User: The target is a bacterial Rrf2 family transcriptional regulator.

Target sequence: MQITRQSEYAIKTLIEIAKAPFGEVLSTKFIAEQQDIPEDFLKKTIKLLSMGDLVTTQRGTRGGVRLAKPAEKITVADIVSSIEGPIALNVCLSPGYECPNKSNCKVSGVLAKAQHAMLKELKNVTLDELV

Starting minibinder: SDEELEEMKRALREEMERLQREFAELEAELAKVEKKKKGKDNKKKKKKGEKKRQDIKLKMLILKVKLAVLKVMLEAL

Folding the sequences together gives this model.
């Protein structure tokens, strides 16, 4: 079970943005400084968050990033999915595969349940709870 | 084998116990941070205390996820 460093940076990024009033735009430099995130990595993270409709970016001298929706409507699952892709796809196992080794079958079933438990916990926490 | 399964269960229980202790330590640390926040007037000190609180909450979330996963794995075995 892993929440990657990129996902952790994504969560920290959104926490920093959510501290500001909804709709306020924060520069990537400010966010990088406040959360100790390398700015190049932060820019990649923000692109992924924007593709997931969690933030809106704008350009120019007053450019930066703002939340696309209220913090209470963003789950941690939304954040991780924007970074990692669909969580459920990582538990796909060969359909109809009959395991000649008992531990292989048991491990596959256990991993599927573990991914479900992980997803359940991530869906249960919203961004506003972390601010 | 049955022996390998029991070793796996033991390892999961030990890891769960370790993470539970870490979670309890973070809970205690969070409680201290929230008490100190009550008395702060300085904007800079209040902002620093908020960052510490947020960092602890994120660490606790990650541990809660790990514990939920380990619990389900142990129950499924």
């Amino acid at each position: 079970m892993q929440i990657t460093r990129q996902s952790e940076y994504a969560i920290k990024t959104l926490i920093e943005i959510a501290k500001a009033p909804f709709g306020e735009v924060l520069s990537t430099k400010f966010i990088a400084e406040q959360q100790d995130i390398p700015e190049d990595f932060l820019k990649k993270t923000i692109k992924l968050l924007s593709m997931g409709d969690l933030v809106t970016t704008q350009r120019g001298t007053r450019g930066g990033v703002r939340l696309a929706k209220p913090a209470e409507k963003i789950t941690v699952a939304d954040i991780v999915s924007s970074i990692e892709g669909p969580i459920a796809l990582n538990v796909c196992l060969s359909p109809g595969y009959e395991c000649p080794n008992k531990s292989n079958c048991k491990v596959s079933g256990v991993l599927a349940k573990a991914q479900h438990a992980m997803l359940k916990e991530l869906k249960n926490v919203t961004l506003d709870e972390l601010v | 084998s049955d022996e390998e399964l029991e070793e796996m269960k033991r390892a999961l229980r030990e890891e769960m116990e370790r993470l539970q202790r870490e979670f309890a330590e973070l809970e205690a640390e969070l409680a201290k941070v929230e008490k100190k926040k009550k008395g702060k007037d300085n904007k800079k000190k209040k902002k620093k205390g908020e960052k510490k609180r947020q960092d602890i909450k994120l660490k606790m979330l990650i541990l809660k996820v790990k514990l939920a996963v380990l619990k389900v794995m142990l129950e499924a075995l």

Model: All structures and outcomes here are computed predictions, not measurements.

User: Binder Ala68 touches target Glu121, and binder Ala76 touches target Val110. Does glutamate in place of both make the association less stable?

Model: No, predicted stability is about the same, so the starting design remains the reference. A salt bridge from Glu76 to target Lys113 may offset repulsion between Glu68 and target Glu121.

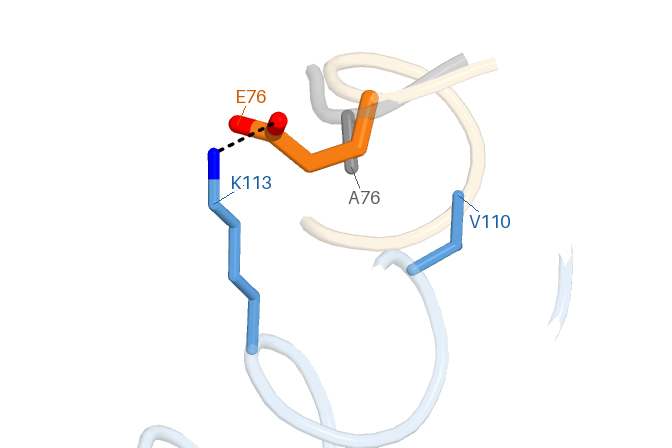
Glutamate (orange) in place of Ala76 (gray), beside target Val110 and Lys113 (blue). Each close-up shows one of several predicted models, with close polar atoms joined by dashes; only those that persist from model to model count as bonds in the text.

User: Which direction does binding move with methionine, glutamate, leucine and glutamine in place of Ile62, Lys64, Val72 and Leu77, respectively? The originals touch target Glu8, Lys106, Val110, Lys113 and Ala117, and graze Glu121.

Model: Sharply downward, in the prediction. No reliable pose emerges to explain why.

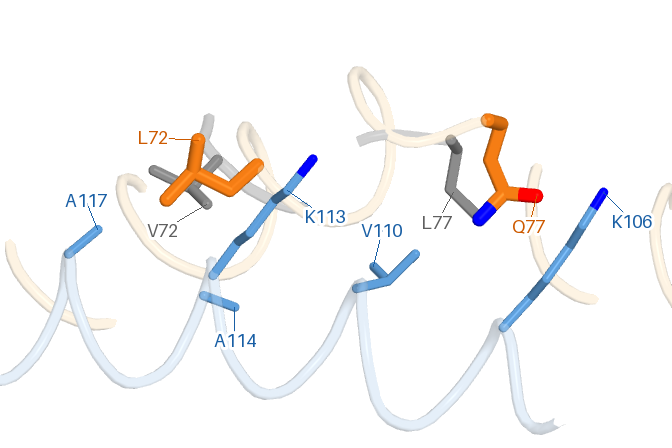
Leucine and glutamine in place of Val72 and Leu77, with target Lys106, Val110 and Lys113.

User: Lys66 rests against target Met1. Does aspartate in its place improve complementarity?

Model: Yes, predicted binding improves, and this becomes the reference. Asp66 keeps that contact and hydrogen-bonds to the target Met1 backbone. A short acid probably suits the target's amino terminus better than a positive lysine.

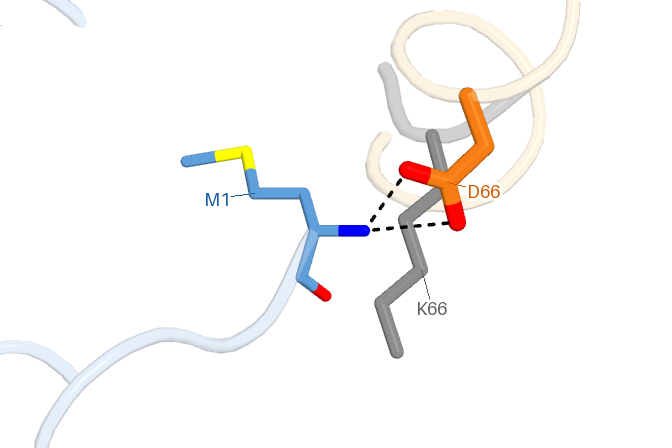
Aspartate in place of Lys66, beside target Met1.

User: Leu58 now grazes target Ile3 and Ile11, and Ala68 grazes target Ala117 and Glu121. Do threonine in place of Leu58 and leucine in place of Ala68 destabilize the association?

Model: Yes, it is predicted to be less stable. Both make firmer contact, but binder Lys57 loses target Glu129 and Leu130, and binder Glu50 its salt bridge to target Lys19, perhaps outweighing the gains.

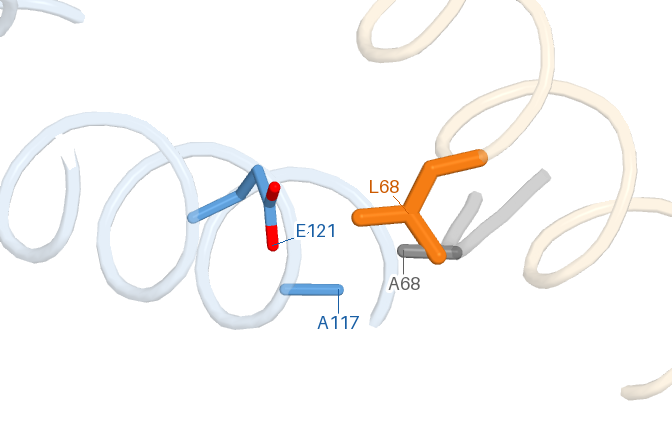
Leucine in place of Ala68, beside target Ala117 and Glu121.

User: Leu61 touches target Val76 and Val125, and Ile62 target Met1. Where does binding move with isoleucine in place of Leu61 and glutamine in place of Ile62?

Model: Upward in the model, and both substitutions join the reference. Ile61 meets target Val125 and Leu130. Gln62 hydrogen-bonds to the backbone of target Met1 and Ile3, while binder Asp66 loses its bond. An amide both donates and accepts hydrogen bonds, which may suit this loop, though neither substitution is tested alone.

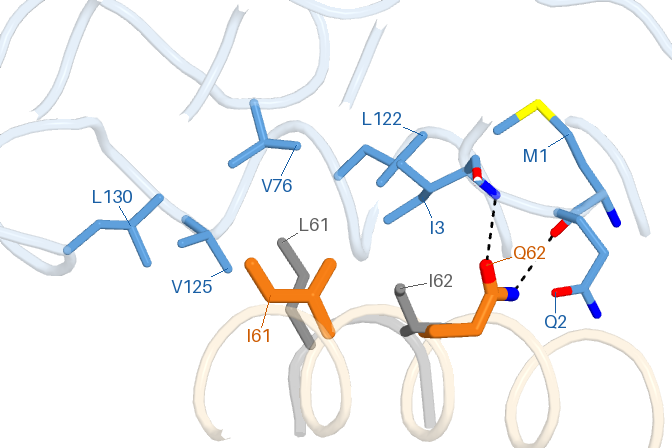
Isoleucine and glutamine in place of Leu61 and Ile62, with target Met1, Ile3, Val125 and Leu130.

User: Lys51 pairs with target Asp36, Lys57 touches target Glu129 and Leu130, Leu58 target Glu8, Ile11 and Lys12, and Val65 target Met118 and Leu122. Do arginine, histidine, isoleucine and leucine in their respective places improve complementarity?

Model: Yes, modelled binding improves, making this the reference. Most contacts persist, Leu65 also reaches target Ile3, and binder Arg53 and Gln54 gain hydrogen bonds to target Leu130 and Gln35. The longer leucine may fill the hydrophobic patch better, but the credit cannot be divided.

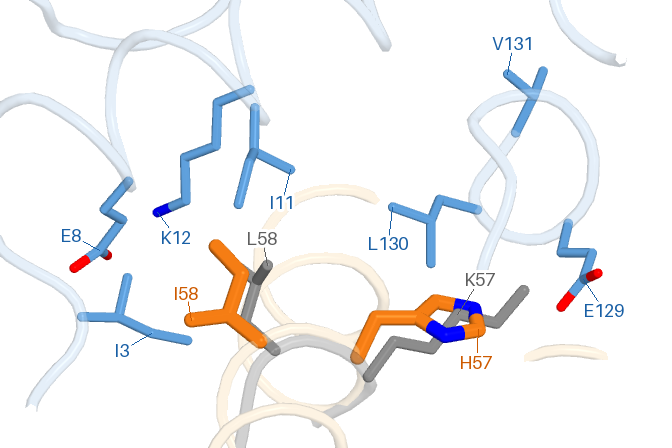
Isoleucine and histidine in place of Leu58 and Lys57, with target Glu8, Ile11, Lys12 and Leu130.

User: Do glutamate, leucine, alanine and glutamate in place of Lys47, Ile58, Lys64 and Val72 make the association less stable? Lys47 engages target Glu33, Gln34 and Asp36; the others touch target Glu8, Ile11, Lys12, Lys113, Ala114 and Glu121.

Model: Yes, predicted stability falls greatly. Leu58 and Glu72 keep their contacts, but Glu47 and Ala64 hardly reach the target. Both salt bridges to target Asp36 disappear, possibly contributing.

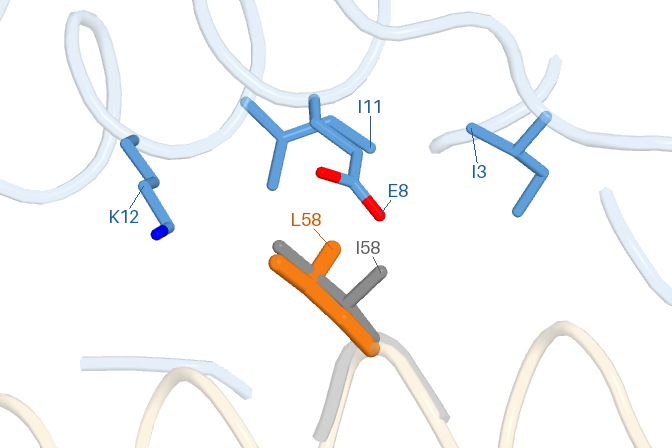
Leucine in place of Ile58, beside target Glu8, Ile11 and Lys12.

User: Which way does binding move with valine, methionine, glycine and isoleucine in place of Ile61, Leu65, Ala68 and Val72? Ile61 now touches target Ile3, Val76 and Leu130, Leu65 target Ile3, Met118 and Leu122, and the others target Lys113, Ala114 and Ala117.

Model: Far downward, as computed. Met65 and Ile72 retain their contacts, but Val61 trades target Val76 and Leu130 for Val125, and Gly68 only skims target Ala117. Thinner packing and glycine's poor helix propensity may both matter.

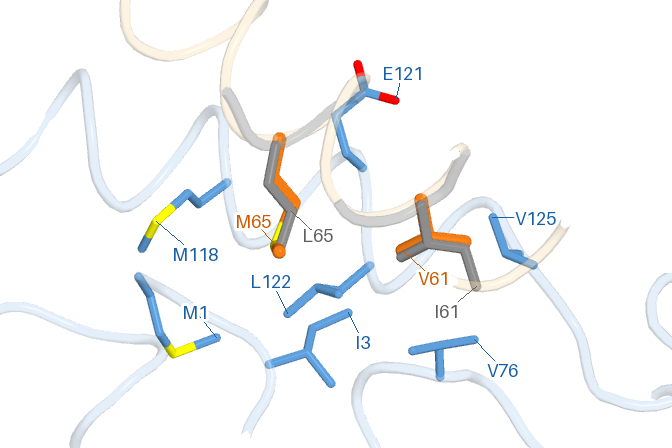
Methionine and valine in place of Leu65 and Ile61, with target Ile3, Met118, Leu122 and Val125.

User: Do tryptophan, histidine, asparagine and tyrosine in place of Gln54, Ile58, Lys64 and Leu65 improve complementarity? Their present target partners include Ile15, Ile11, Glu121 and Met118, respectively.

Model: No, predicted binding is much worse, with no dependable pose. The bulky rings may crowd the interface.

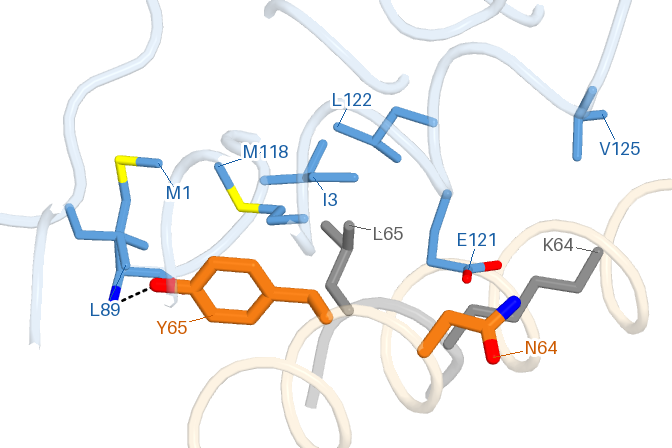
Tyrosine and asparagine in place of Leu65 and Lys64, with target Ile3, Met118 and Glu121.

User: Ile61 sits against target Ile3, Val76 and Leu130, and Ala68 against target Ala117. Do alanine in place of Ile61 and methionine in place of Ala68 destabilize the association?

Model: Yes, severely in the prediction, which cannot place the binder with confidence. Alanine may leave a hydrophobic gap.

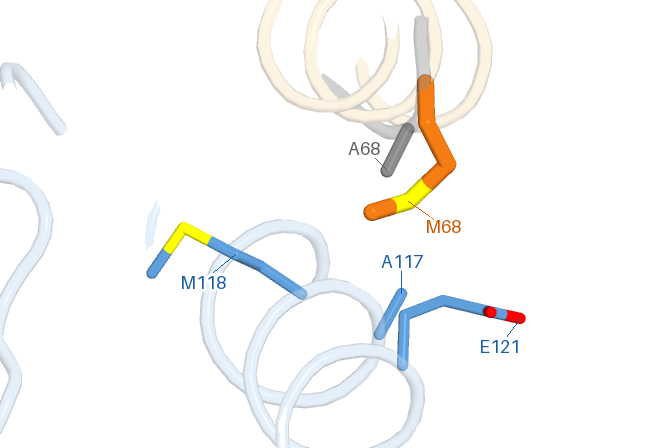
Methionine in place of Ala68, with target Ala117, Met118 and Glu121.

User: Where does binding go with phenylalanine, asparagine, alanine and isoleucine in place of Lys47, Arg51, Ile61 and Leu65? The first two currently pair with target Asp36, and the others meet target Ile3.

Model: Steeply downward in the model. Ile65 keeps its partners and Phe47 touches target Gln34, but the salt bridges vanish and Ala61 scarcely reaches target Ile3. Both losses plausibly contribute.

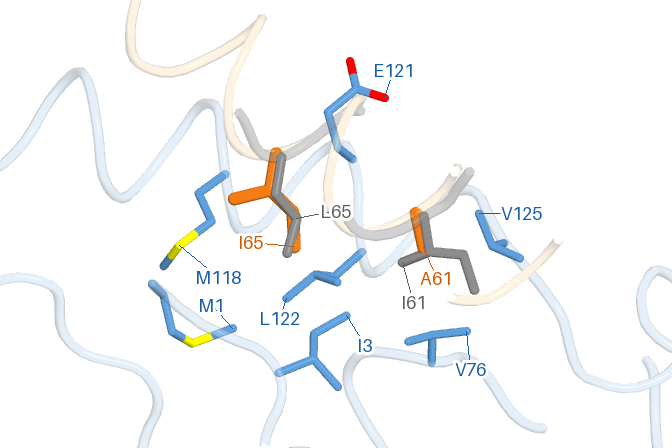
Isoleucine and alanine in place of Leu65 and Ile61, with target Ile3, Val76 and Met118.

User: Do lysine, alanine, tyrosine and phenylalanine in place of Glu50, Asp55, Ile61 and Gln62 improve complementarity? The acids pair with target Lys19 and Lys12; the others contact target Ile3.

Model: No, computed binding worsens greatly, and the pose shifts. Tyr61 finds target Glu121, Leu122 and Val125, and Phe62 gains hydrophobic contacts. These apparently cannot replace the lost salt bridges and glutamine's hydrogen bonds.

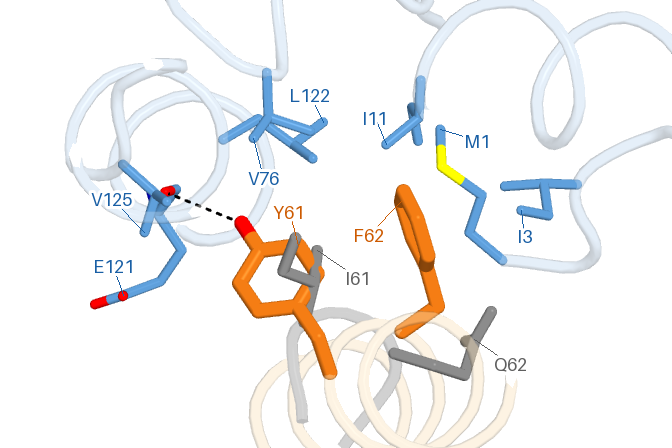
Phenylalanine and tyrosine in place of Gln62 and Ile61, with target Met1, Ile3 and Glu121.

User: Lys47 engages target Glu33, Gln34 and Asp36, and Ala76 touches target Val110. Do alanine in place of Lys47 and serine in place of Ala76 make the association less stable?

Model: No, predicted stability is about the same, and the reference stands. Ser76 keeps its contact. Both salt bridges to target Asp36 go, but binder Arg51 turns to target Gln34 and Gln35, perhaps compensating.

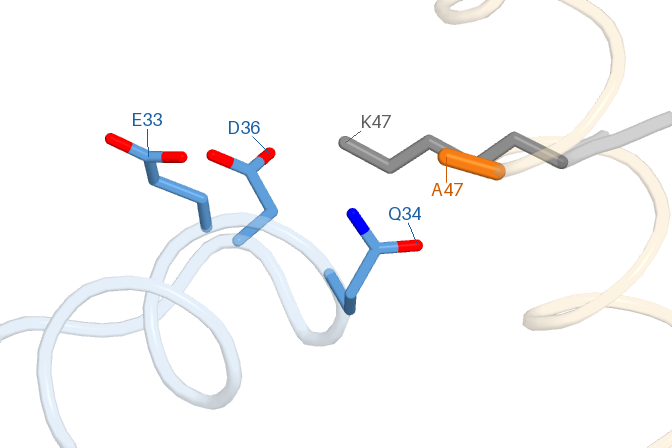
Alanine in place of Lys47, beside target Glu33, Gln34 and Asp36.

User: Which direction does binding move with asparagine, serine, tyrosine and lysine in place of Lys47, Gln54, Asp55 and Ile61? Their current target partners include Asp36, Gln35, Lys12 and Val76, respectively.

Model: Far downward in the prediction, without a trustworthy pose. Burying Lys61's charge among hydrophobic residues could be costly.

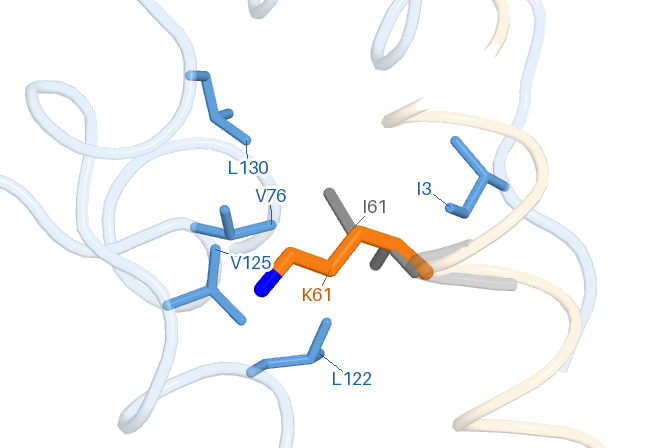
Lysine in place of Ile61, overlaid on the reference pose beside target Ile3, Val76 and Leu130.

User: Arg53 hydrogen-bonds to the target Leu130 backbone, and Asp55 pairs with target Lys12. Do tryptophan in place of Arg53 and tyrosine in place of Asp55 improve complementarity?

Model: No, expected binding is far worse. Trp53 lies against target Leu130 and Val131 without the hydrogen bond, and Tyr55 finds no lasting partner. The lost polar contacts probably matter.

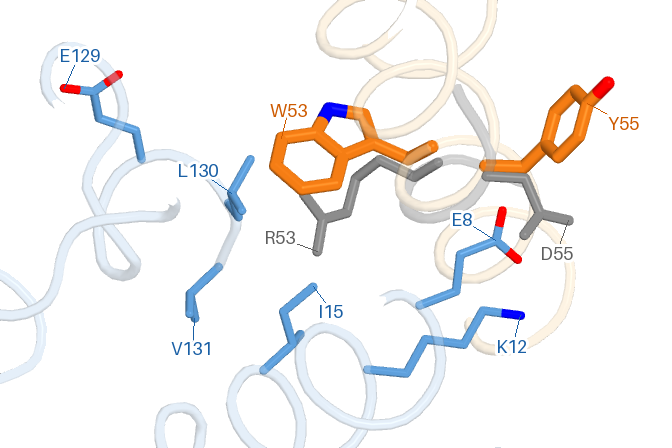
Tryptophan and tyrosine in place of Arg53 and Asp55, with target Lys12, Leu130 and Val131.

User: Do asparagine, methionine, leucine and isoleucine in place of Ile58, Ile61, Gln62 and Leu65 destabilize the association? Ile58 touches target Ile11, and the rest gather around target Ile3.

Model: Yes, modelled stability drops steeply, leaving the pose uncertain. Asn58 may be too polar, and Leu62's side chain cannot hydrogen-bond.

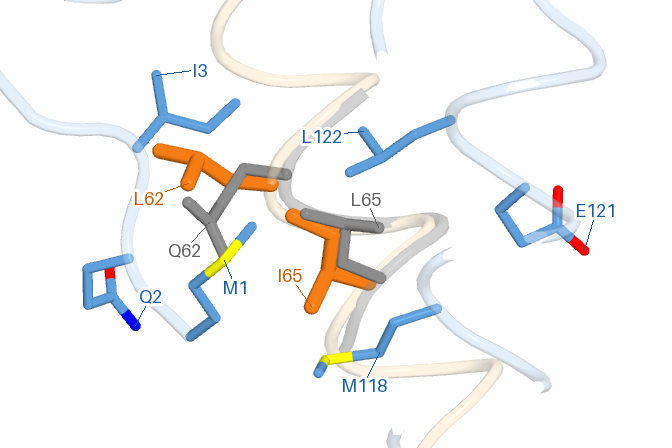
Isoleucine and leucine in place of Leu65 and Gln62, overlaid on the reference pose beside target Met1, Ile3 and Met118.

User: Where does binding move with glutamine, glutamate, alanine and isoleucine in place of Glu50, Arg53, Ile61 and Lys64? Their present target partners include Lys19, Val131, Val76 and Glu121, respectively.

Model: Sharply downward, as predicted. With no convincing pose, altered charges and lost bulk at binder position 61 are only possible causes.

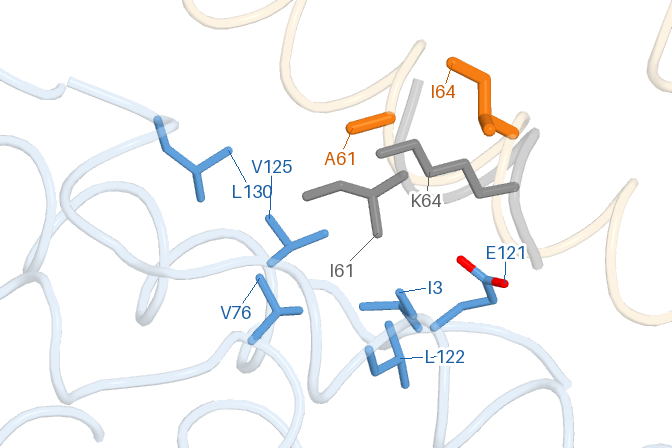
Alanine and isoleucine in place of Ile61 and Lys64, with target Val76, Glu121 and Leu130.

User: Do threonine in place of Ile61 and valine in place of Gln62 improve complementarity? Both originals contact target Ile3.

Model: No, predicted binding worsens greatly and the pose is unresolved. This plausibly reverses the preferred pattern, putting a polar group by hydrophobic side chains and a nonpolar one by exposed backbone.

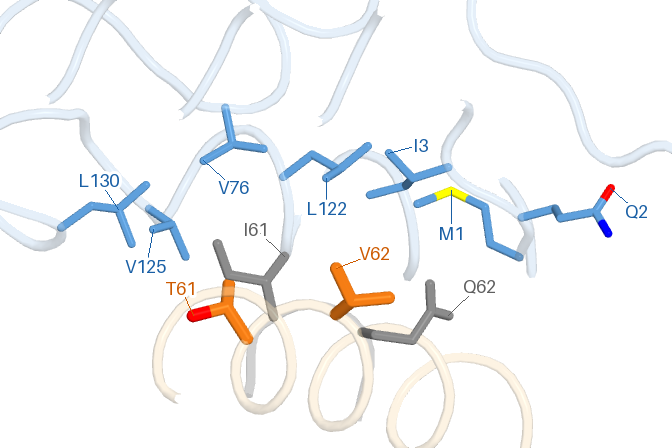
Threonine and valine in place of Ile61 and Gln62, with target Met1, Ile3 and Val76.

User: Gln54 contacts target Ile15 and Gln35, and Ile58 target Glu8, Ile11 and Lys12. Do glutamate in place of Gln54 and alanine in place of Ile58 make the association less stable?

Model: Yes, much less stable in the model. Glu54 gains a salt bridge to target Lys19, but Ala58 loses steady contact and the bridges to target Asp36 break, likely outweighing it.

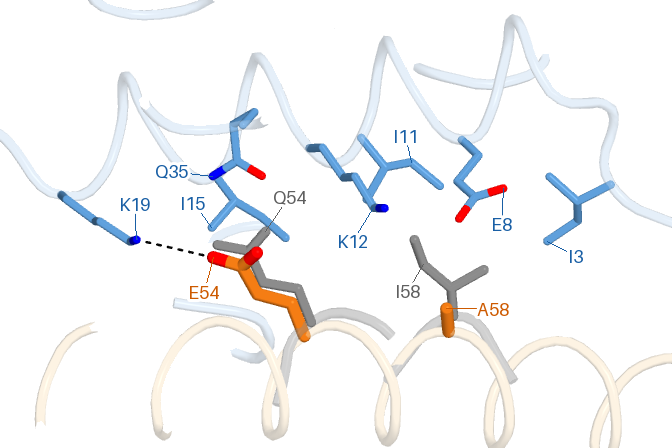
Glutamate and alanine in place of Gln54 and Ile58, with target Ile11, Ile15 and Lys19.

User: Which design is best overall?

Model: The reference carrying Arg51, His57, Ile58, Ile61, Gln62, Leu65 and Asp66, predicted to bind far better than the start.

Its sequence: SDEELEEMKRALREEMERLQREFAELEAELAKVEKKKKGKDNKKKKKKGERKRQDIHIKMIQLKLDLAVLKVMLEAL

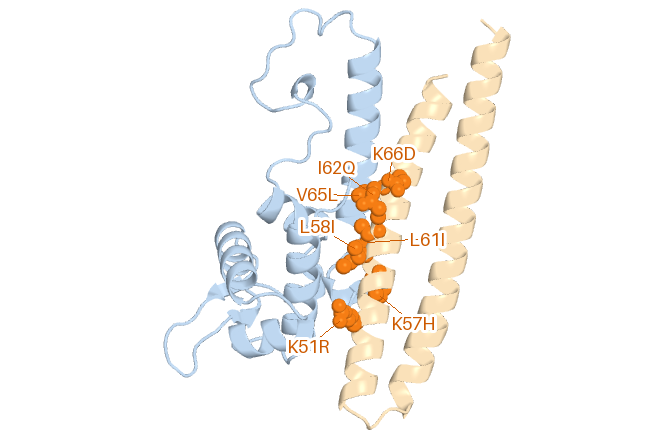
The whole complex, with the target pale blue, the binder pale orange and the substituted side chains as orange spheres.

User: What does this target want from a binder?

Model: The predictions favor an aliphatic stripe on the binder's second helix: Ile58 against target Ile11, Ile61 against target Ile3, Val76 and Leu130, and Leu65 against target Ile3, Met118 and Leu122. Near the target's amino terminus, they favor Gln62 for backbone hydrogen bonds, and aspartate over lysine at binder position 66, the only substitution tested alone.

Around this core, they favor binder Glu50 and Asp55 facing target Lys19 and Lys12, and Arg53 bonding to the target Leu130 backbone. Binder positions 47 and 76 appear more tolerant. Substitutions to avoid, judged only in combination, include small or polar residues at binder positions 58 and 61, nonpolar ones at 62, and aromatic rings replacing the stripe, Arg53 or Asp55.